The target is a Tim10-like domain-containing protein from Selaginella moellendorffii: MEGMETLQRDLNDALTEAMGEVNEYVFFTLQRNFYKCAYRCFDEHTTVSRIEPCVQQCGAPPQRAQNIISNELSSFQALTLLFATPVQERIQRSVLVCRDKFDEQRDIAALTEDELARNAKDCVERAVKGHITGIPKLMARIKSQITVKED

The starting design is a 68-residue minibinder: SRRLIRLLEELRRVQPRVAADLRRYRAEVARSERSPRDGGALQEAFEAVFDSTREAFETIFEILKELS

Computed backbone of the complex, before any changes:
């Protein structure tokens, strides 16, 4: 299945690229900036009661980025689970996303093994294309949080 | 076939891992909010979500290859 192999490669590449970009921008750049900010708190304050809230405030930019990632990964995971579960059920029951559609089609219409496979393939292709399209949007949102200038 | 059944069992095992990895990442995000320090545990939890998601789709693609 040449089309499926290309789609598999494209999804894997997009996931790898996204993980690398988050590691660079969130876990390196924003983390470095947090430590610089926290260091300055000790320059500006001499008591623990003043230093602790200063350091806590330094964590706001990475926290905002991490919350955005969490929200986007929740949507991404929901799509992943929506397709993993229906693939299992389609093979035993049949069709789209959407356990209800697979169950409905199998119960109402006697589908051939070829029709079941085609329906499962179509469902996976839509999910994978949605993931591939959604990753650049995730990265754009993360990058907008990271581009808040330091110095 | 036996290969298809094995792949379906593998997919059933991977699904809860994907959900658990995201819950762990969210817990690490919440922990970092209370104590903003290094991101080692948070980064590790983030990467785990990516890895289990990749494994789930890899299994799905293998199932579809078996059906074709």
């Amino acid at each position: 299945m040449e089309g499926m192999e290309t789609l598999q490669r494209d999804l894997n590449d997009a996931l790898t690229e996204a993980m690398g970009e988050v590691n660079e921008y969130v876990f390196f750049t924003l983390q470095r900036n947090f430590y610089k900010c926290a260091y300055r708190c000790f320059d500006e304050h001499t008591t623990v009661s003043r230093i602790e809230p200063c350091v806590q405030q330094c964590g706001a930019p990475p926290q905002r980025a991490q919350n955005i990632i969490s929200n986007e990964l929740s949507s991404f995971q929901a799509l992943t689970l929506l397709f993993a579960t229906p693939v299992q059920e389609r093979i035993q029951r049949s069709v789209l996303v959407c356990r209800d559609k697979f169950d409905e089609q199998r119960d109402i219409a006697a589908l051939t093994e070829d029709e079941l496979a085609r329906n499962a393939k179509d469902c996976v292709e839509r999910a994978v294309k949605g993931h591939i399209t959604g990753i650049p949007k995730l990265m754009a949102r993360i990058k907008s949080q990271i581009t808040v200038k330091e110095d | 076939s036996r290969r298809l059944i094995r792949l379906l069992e593998e997919l059933r095992r991977v699904q809860p891992r994907v959900a658990a990895d995201l819950r762990r990442y969210r817990a690490e995000v919440a922990r970092s909010e209370r104590s903003p320090r290094d991101g080692g545990a948070l980064q590790e939890a983030f990467e785990a979500v990516f890895d289990s998601t990749r494994e789930a789709f890899e299994t799905i693609f293998e199932i579809l290859k078996e059906l074709s």

The binder's two helices, joined by a loop, lie against a mostly helical site that mixes hydrophobic and polar side chains. The first helix runs along the target from about Gln63 to Ile91, while the second crosses target residues from Met4 to Phe27 and reaches those around Val124. All structures and effects on binding are computed, and none has been tested by experiment.

Every replacement is in the binder. Each mutant is made from, and compared with, the current lead, initially the starting design.

## Mutant 1

Q: What happens when Gln15Arg, Arg37Gly and Phe50Met are combined?

A: Predicted binding is greatly reduced, and the binder cannot be placed reliably. In the lead, Gln15 hydrogen-bonds to target Thr85, the loop's Arg37 makes a backbone hydrogen bond with target Gln31, and Phe50 rests on target Leu15 and Met19. Disturbing any of these could be responsible.

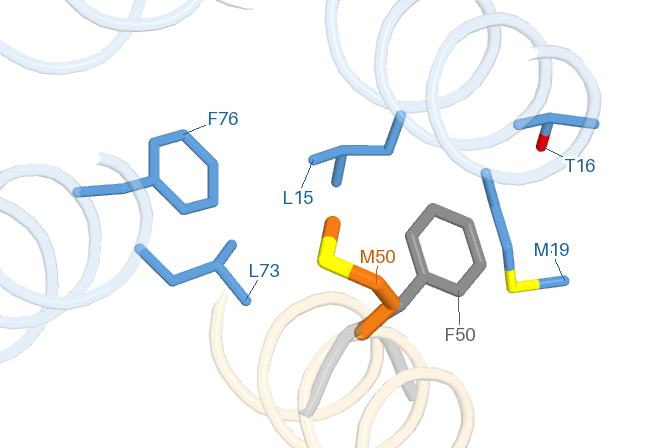
Phe50Met overlaid on the lead's pose near target Leu15, Met19 and Leu73, with the old side chain gray, the new one orange and target residues blue. Each close-up shows one of several predicted models, with close polar atoms joined by dashes; a bond that most other predictions lack is treated as absent in the text.

## Mutant 2

Q: How do Leu4Ala, Asp38Glu and Glu47Phe fare?

A: They are expected to reduce affinity. Ala4 loses leucine's contact with target Ile91, and Glu38 finds no stable partner. Phe47 still touches target Met19 and Asn23, but its ring cannot reproduce glutamate's hydrogen bond to Asn23. The lost packing and the lost bond may both contribute.

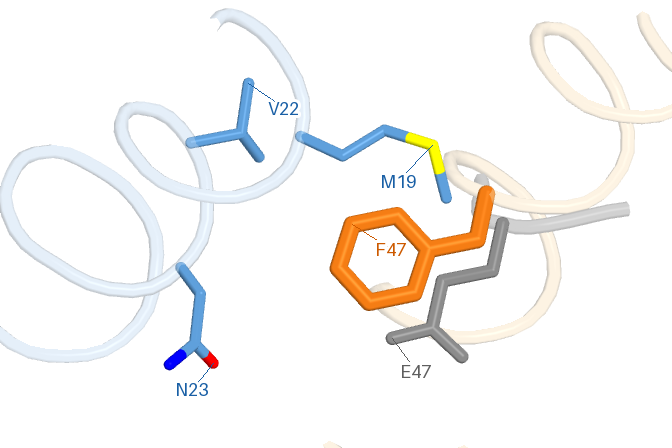
Glu47Phe beside target Met19, Val22 and Asn23.

## Mutant 3

Q: What about Glu33Asp, Glu47Leu and Ile60Val?

A: This set is predicted to impair binding. Asp33 keeps a backbone hydrogen bond with target Gln63 but loses the one with Gln56, and the smaller Val60 no longer reaches target Ala84 and Val124. Leu47 also gives up the bond to target Asn23, a loss shared with mutant 2 but isolated in neither.

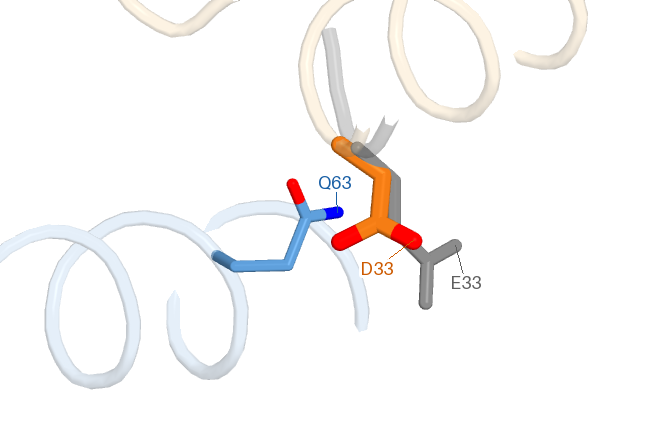
Glu33Asp near target Gln63, with the old binder overlaid on the new pose.

## Mutant 4

Q: What do Gln15Glu, Tyr25Thr and Gly39Val do?

A: They are predicted to be highly deleterious, leaving no dependable model of the complex. Threonine is probably too short to replace Tyr25, which covers target Ile69, Ser70 and Leu73. But Glu15 also brings a charge near target Leu81, and Val39 adds bulk near target Phe27, so the cause stays open.

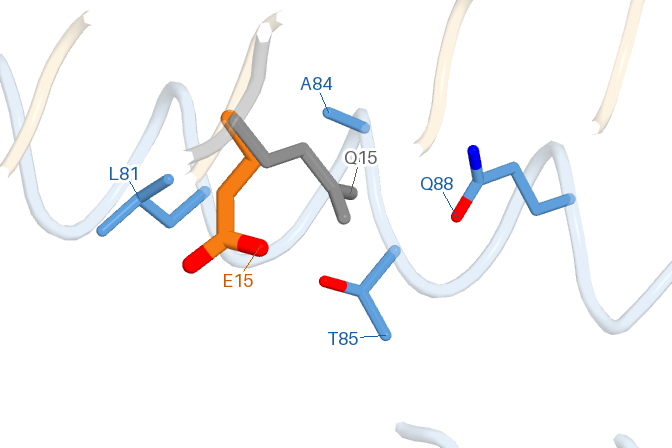
Gln15Glu overlaid on the lead's pose near target Leu81, Ala84, Thr85 and Gln88.

## Mutant 5

Q: What does Phe50Met do alone?

A: It is expected to reduce affinity sharply, and the binder's position becomes uncertain. In this background, a flexible methionine may support target Leu15 and Met19 less well than a rigid ring. This replacement could by itself account for mutant 1.

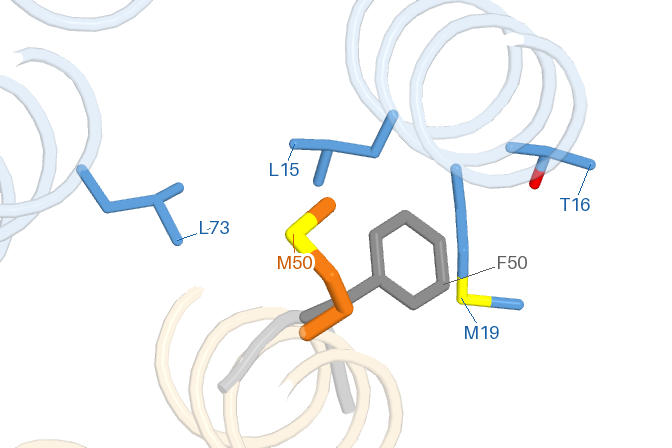
Phe50Met overlaid on the lead's pose near target Leu15, Thr16, Met19 and Leu73.

## Mutant 6

Q: How does the binder respond to Arg26Lys, Gln43Leu and Phe57Trp?

A: Predicted binding is severely reduced, with no trustworthy arrangement to inspect. Lysine may not match Arg26's hydrogen bonds to target Ser70 and Ser74, and leucine cannot make Gln43's bond to target Asn23. Tryptophan could also crowd the space that Phe57 fills against target Leu11, Thr80 and Val128.

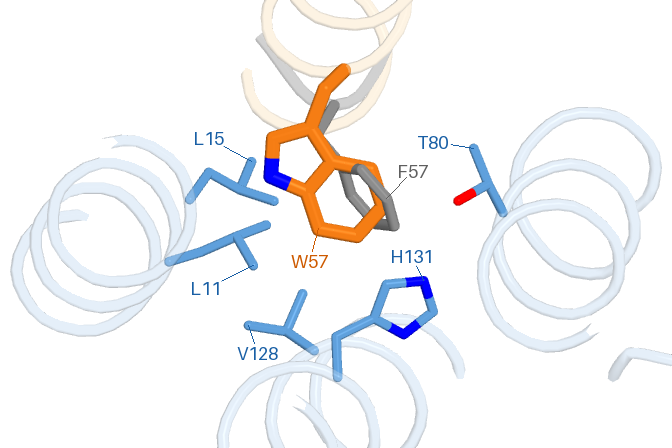
Phe57Trp overlaid on the lead's pose among target Leu11, Thr80, Val128 and His131.

## Mutant 7

Q: What follows from Pro36His, Gln43Ile and Arg54His?

A: The trio is predicted to be very harmful, and no convincing complex emerges. Losing Pro36, which leans on target Phe34, may loosen the loop. Ile43 cannot hydrogen-bond through its side chain to target Asn23, and His54 may fall short of Arg54's partner, target Thr16.

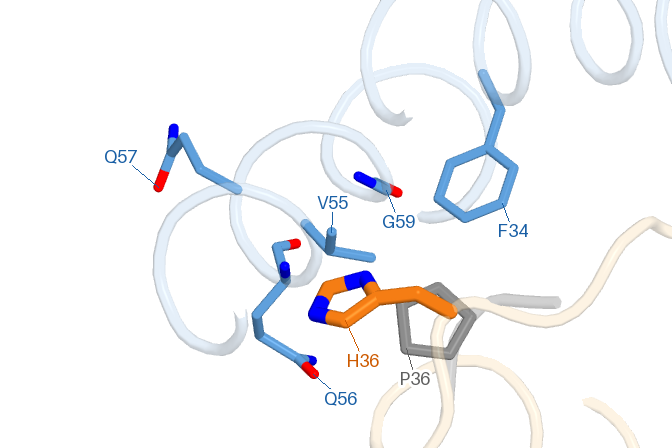
Pro36His overlaid on the lead's pose near target Phe34, Gln56 and Gly59.

## Mutant 8

Q: Does Glu58Asp, in the second helix, make a difference?

A: It is predicted to improve binding, and becomes the current lead. Glu58 only grazes target Gln8, whereas Asp58 hydrogen-bonds to both Gln8 and Asn12. The shorter side chain apparently holds the same charge in a better place for these amides. Nearby, binder Phe61 gains contact with target Leu7.

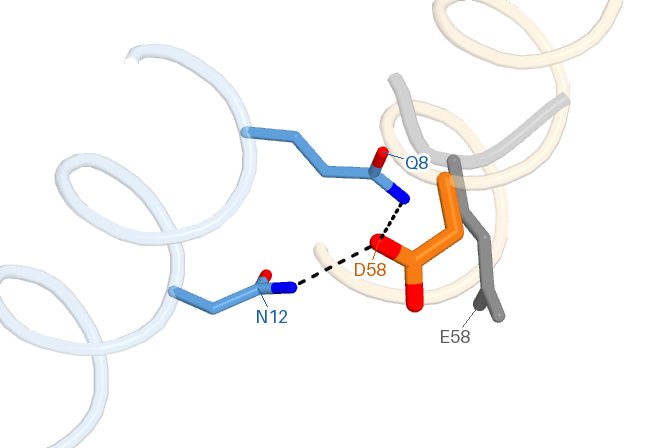
Glu58Asp beside target Gln8 and Asn12.

## Mutant 9

Q: With Asp58 in place, what does Phe50Met do?

A: It is predicted to impair binding severely, again leaving the binder without a reliable position. Phe50 in this lead contacts target Leu15, Ala18, Met19 and Leu73, and methionine seems a poor substitute in this setting.

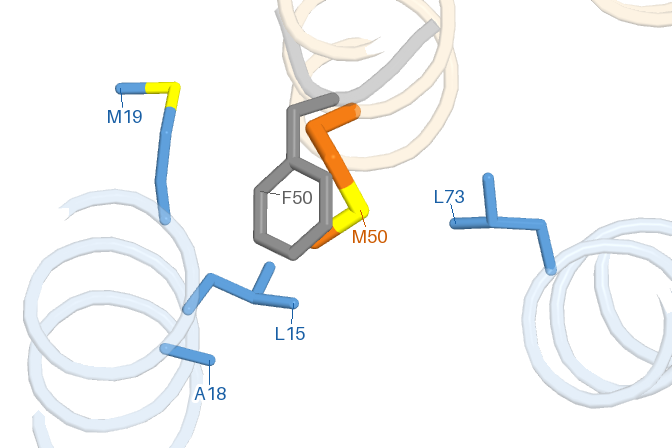
Phe50Met overlaid on the lead's pose near target Leu15, Ala18, Met19 and Leu73.

## Mutant 10

Q: What if Phe50Met comes with Leu11Gln and Arg12Ala?

A: Predicted binding is improved, and all three pass into the current lead. Met50 lies against target Leu15 and Met19. In the first helix, Gln11 touches target Ala84 where leucine touched Phe83, and position 12 remains peripheral.

These contacts do not explain the reversal. Methionine's effect evidently depends on one or both of the distant replacements, and nothing shows that it helps in its own right.

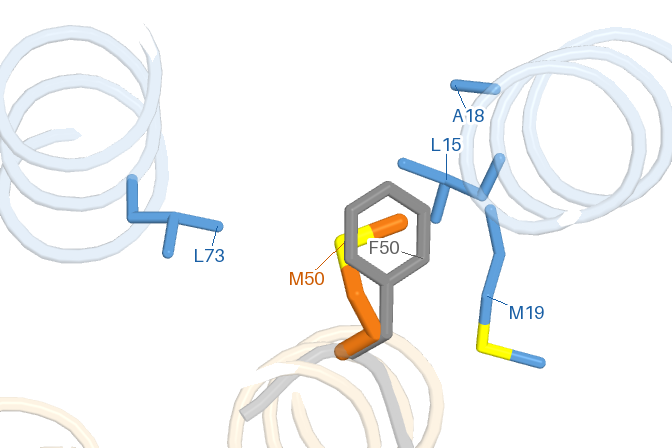
Phe50Met among target Leu15, Ala18, Met19 and Leu73.

## Mutant 11

Q: What is the effect of Arg37Pro in the loop?

A: It is expected to reduce affinity. Pro37 gains contact with target Phe34, but Arg37's backbone hydrogen bonds with target Gln31 and Tyr35 disappear. Proline restricts the backbone and lacks an amide hydrogen, which may make the exchange costly in this background.

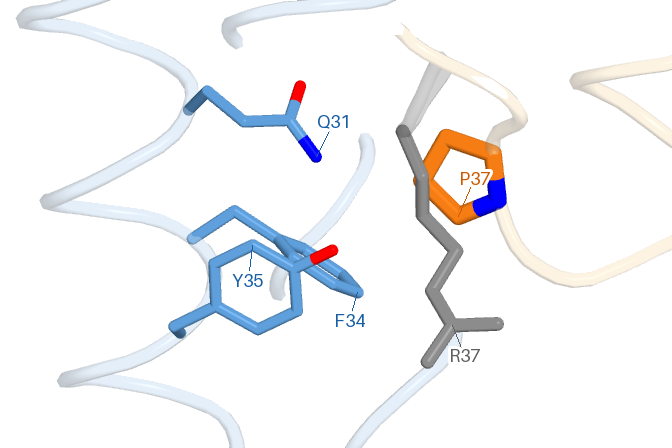
Arg37Pro near target Gln31, Phe34 and Tyr35.

## Mutant 12

Q: How do Val18Ala, Arg26Glu and Glu33Tyr fare in the first helix?

A: Together they are predicted to be deleterious. Ala18 trades packing against target Gln77 for a backbone hydrogen bond. Glu26 bonds to target Ser70 but no longer to Ser74, and Tyr33 touches target Gln63 without the earlier backbone bond. Thinner contact along the helix is a plausible cause.

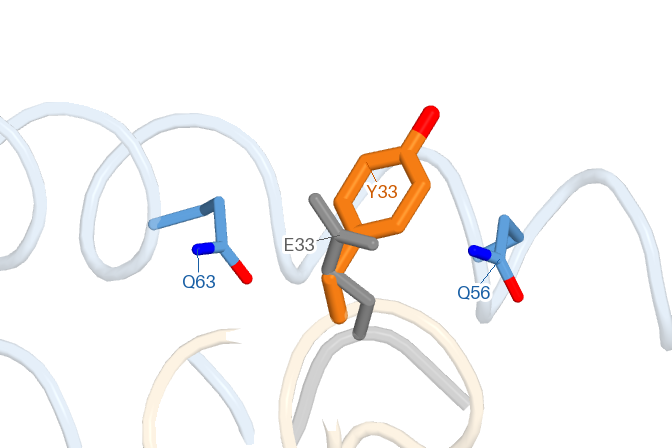
Glu33Tyr near target Gln56 and Gln63.

## Mutant 13

Q: What happens when Arg37Pro joins Ile5Ala and Thr59Val?

A: The combination is expected to enhance affinity and becomes the current lead. This time Pro37 both rests on target Phe34 and keeps a backbone hydrogen bond with target Tyr35. Positions 5 and 59 have no lasting target contact before or after. Since proline alone is unfavorable, one or both may act indirectly, perhaps through how the helices sit.

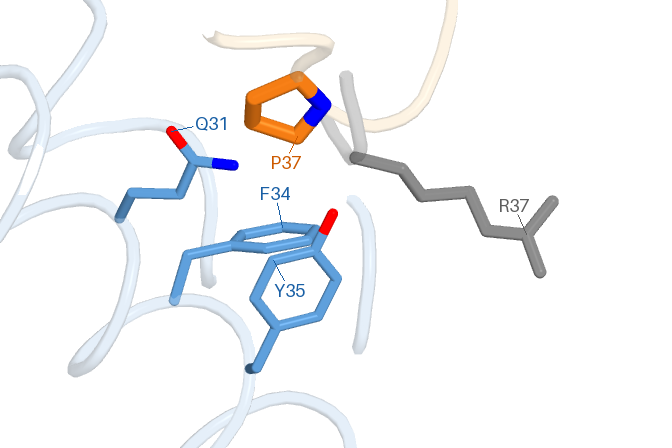
Arg37Pro beside target Gln31, Phe34 and Tyr35.

## Mutant 14

Q: What does Gln15Met do?

A: Predicted binding is reduced. Met15 touches the same target residues as glutamine: Thr80, Leu81 and Ala84. However, binder Gln11 loses a hydrogen bond to the backbone of target Thr80, and binder Ile63 loses contact with target Phe83. The cost may therefore lie in displacing other side chains.

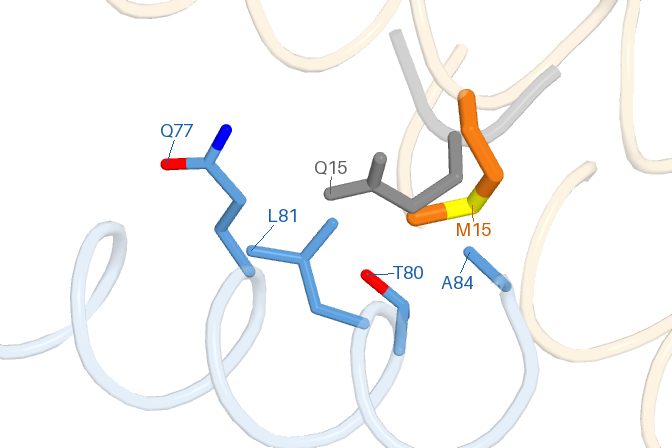
Gln15Met near target Gln77, Thr80, Leu81 and Ala84.

## Mutant 15

Q: Does Ala27Arg change anything?

A: It is predicted to be neutral, so the lead stays. Neither side chain makes sustained contact with the target, and the added charge presumably faces solvent.

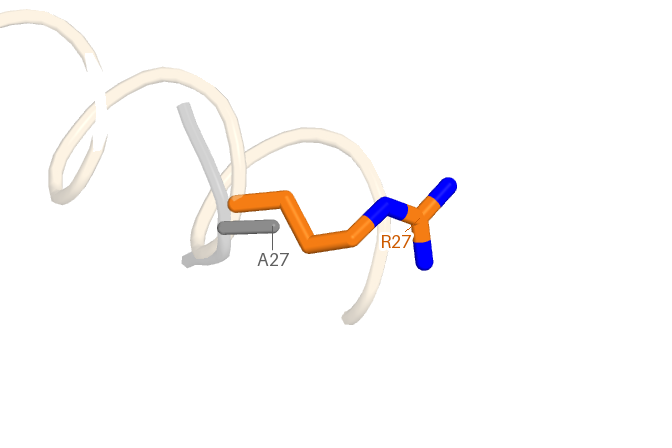
Ala27Arg, with no target residue close enough to draw.

## Mutant 16

Q: What about the charge reversal Glu10Arg?

A: Predicted binding is essentially unchanged, and the replacement is not kept. Position 10 stays clear of the target with either charge. Binder Arg54 gains a hydrogen bond to target Thr16, without evident benefit.

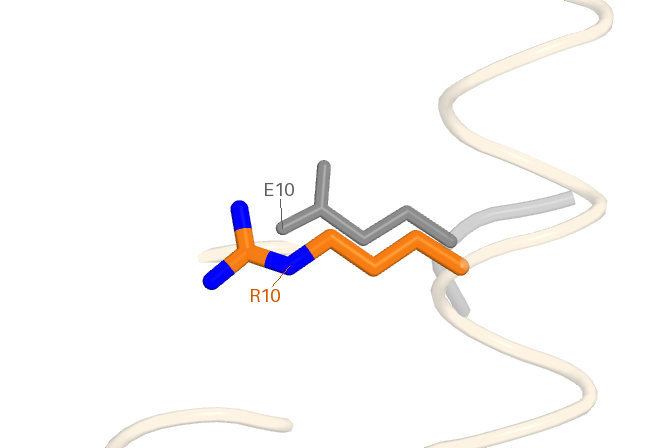
Glu10Arg, with no target residue in drawing range.

## What the target wants

The best design is mutant 13, carrying Ile5Ala, Leu11Gln, Arg12Ala, Arg37Pro, Phe50Met, Glu58Asp and Thr59Val. Its predicted binding is greatly improved over the start, and its interface is modelled with confidence.

Its sequence is: SRRLARLLEEQARVQPRVAADLRRYRAEVARSERSPPDGGALQEAFEAVMDSTREAFDVIFEILKELS

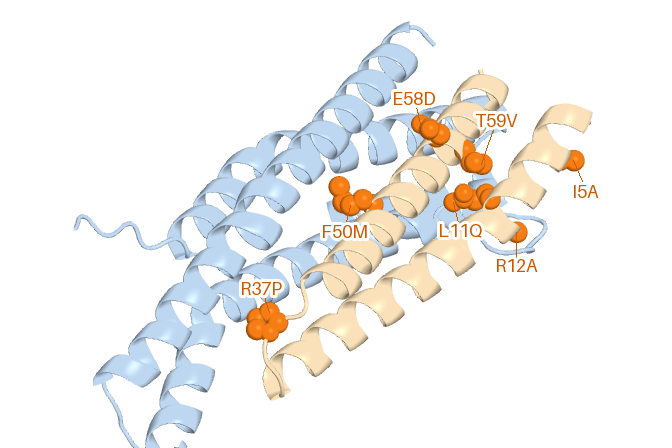
The final complex, with the target pale blue, the binder pale orange and side chains that differ from the start as orange spheres.

The predictions favor a hydrophobic face on the binder's second helix. Phe46 and Met50 cover the area around target Met19, Phe57 meets target Leu11 and Phe76, and Phe61 meets target Met4 and Leu7. Ile60, Ile63, Leu64 and Leu67 gather around target Phe83, while Leu22 and Tyr25 from the first helix cover target Leu73.

Around this face, they favor well-placed polar groups. The clearest case is the short Asp58 facing target Gln8 and Asn12. Glutamine is preferred to methionine at binder position 15, and Gln11 bonds to the target's backbone. Arg26, opposite target Ser70 and Ser74, and Gln43 and Glu47, opposite target Asn23, also look worth keeping, although they are only replaced in combinations.

The models argue against shrinking side chains that touch the target or making hydrogen-bonding ones hydrophobic, and they show no gain from arginine at positions 10 or 27. Met50 and Pro37 are best not introduced alone, as each is favored only alongside its companion replacements.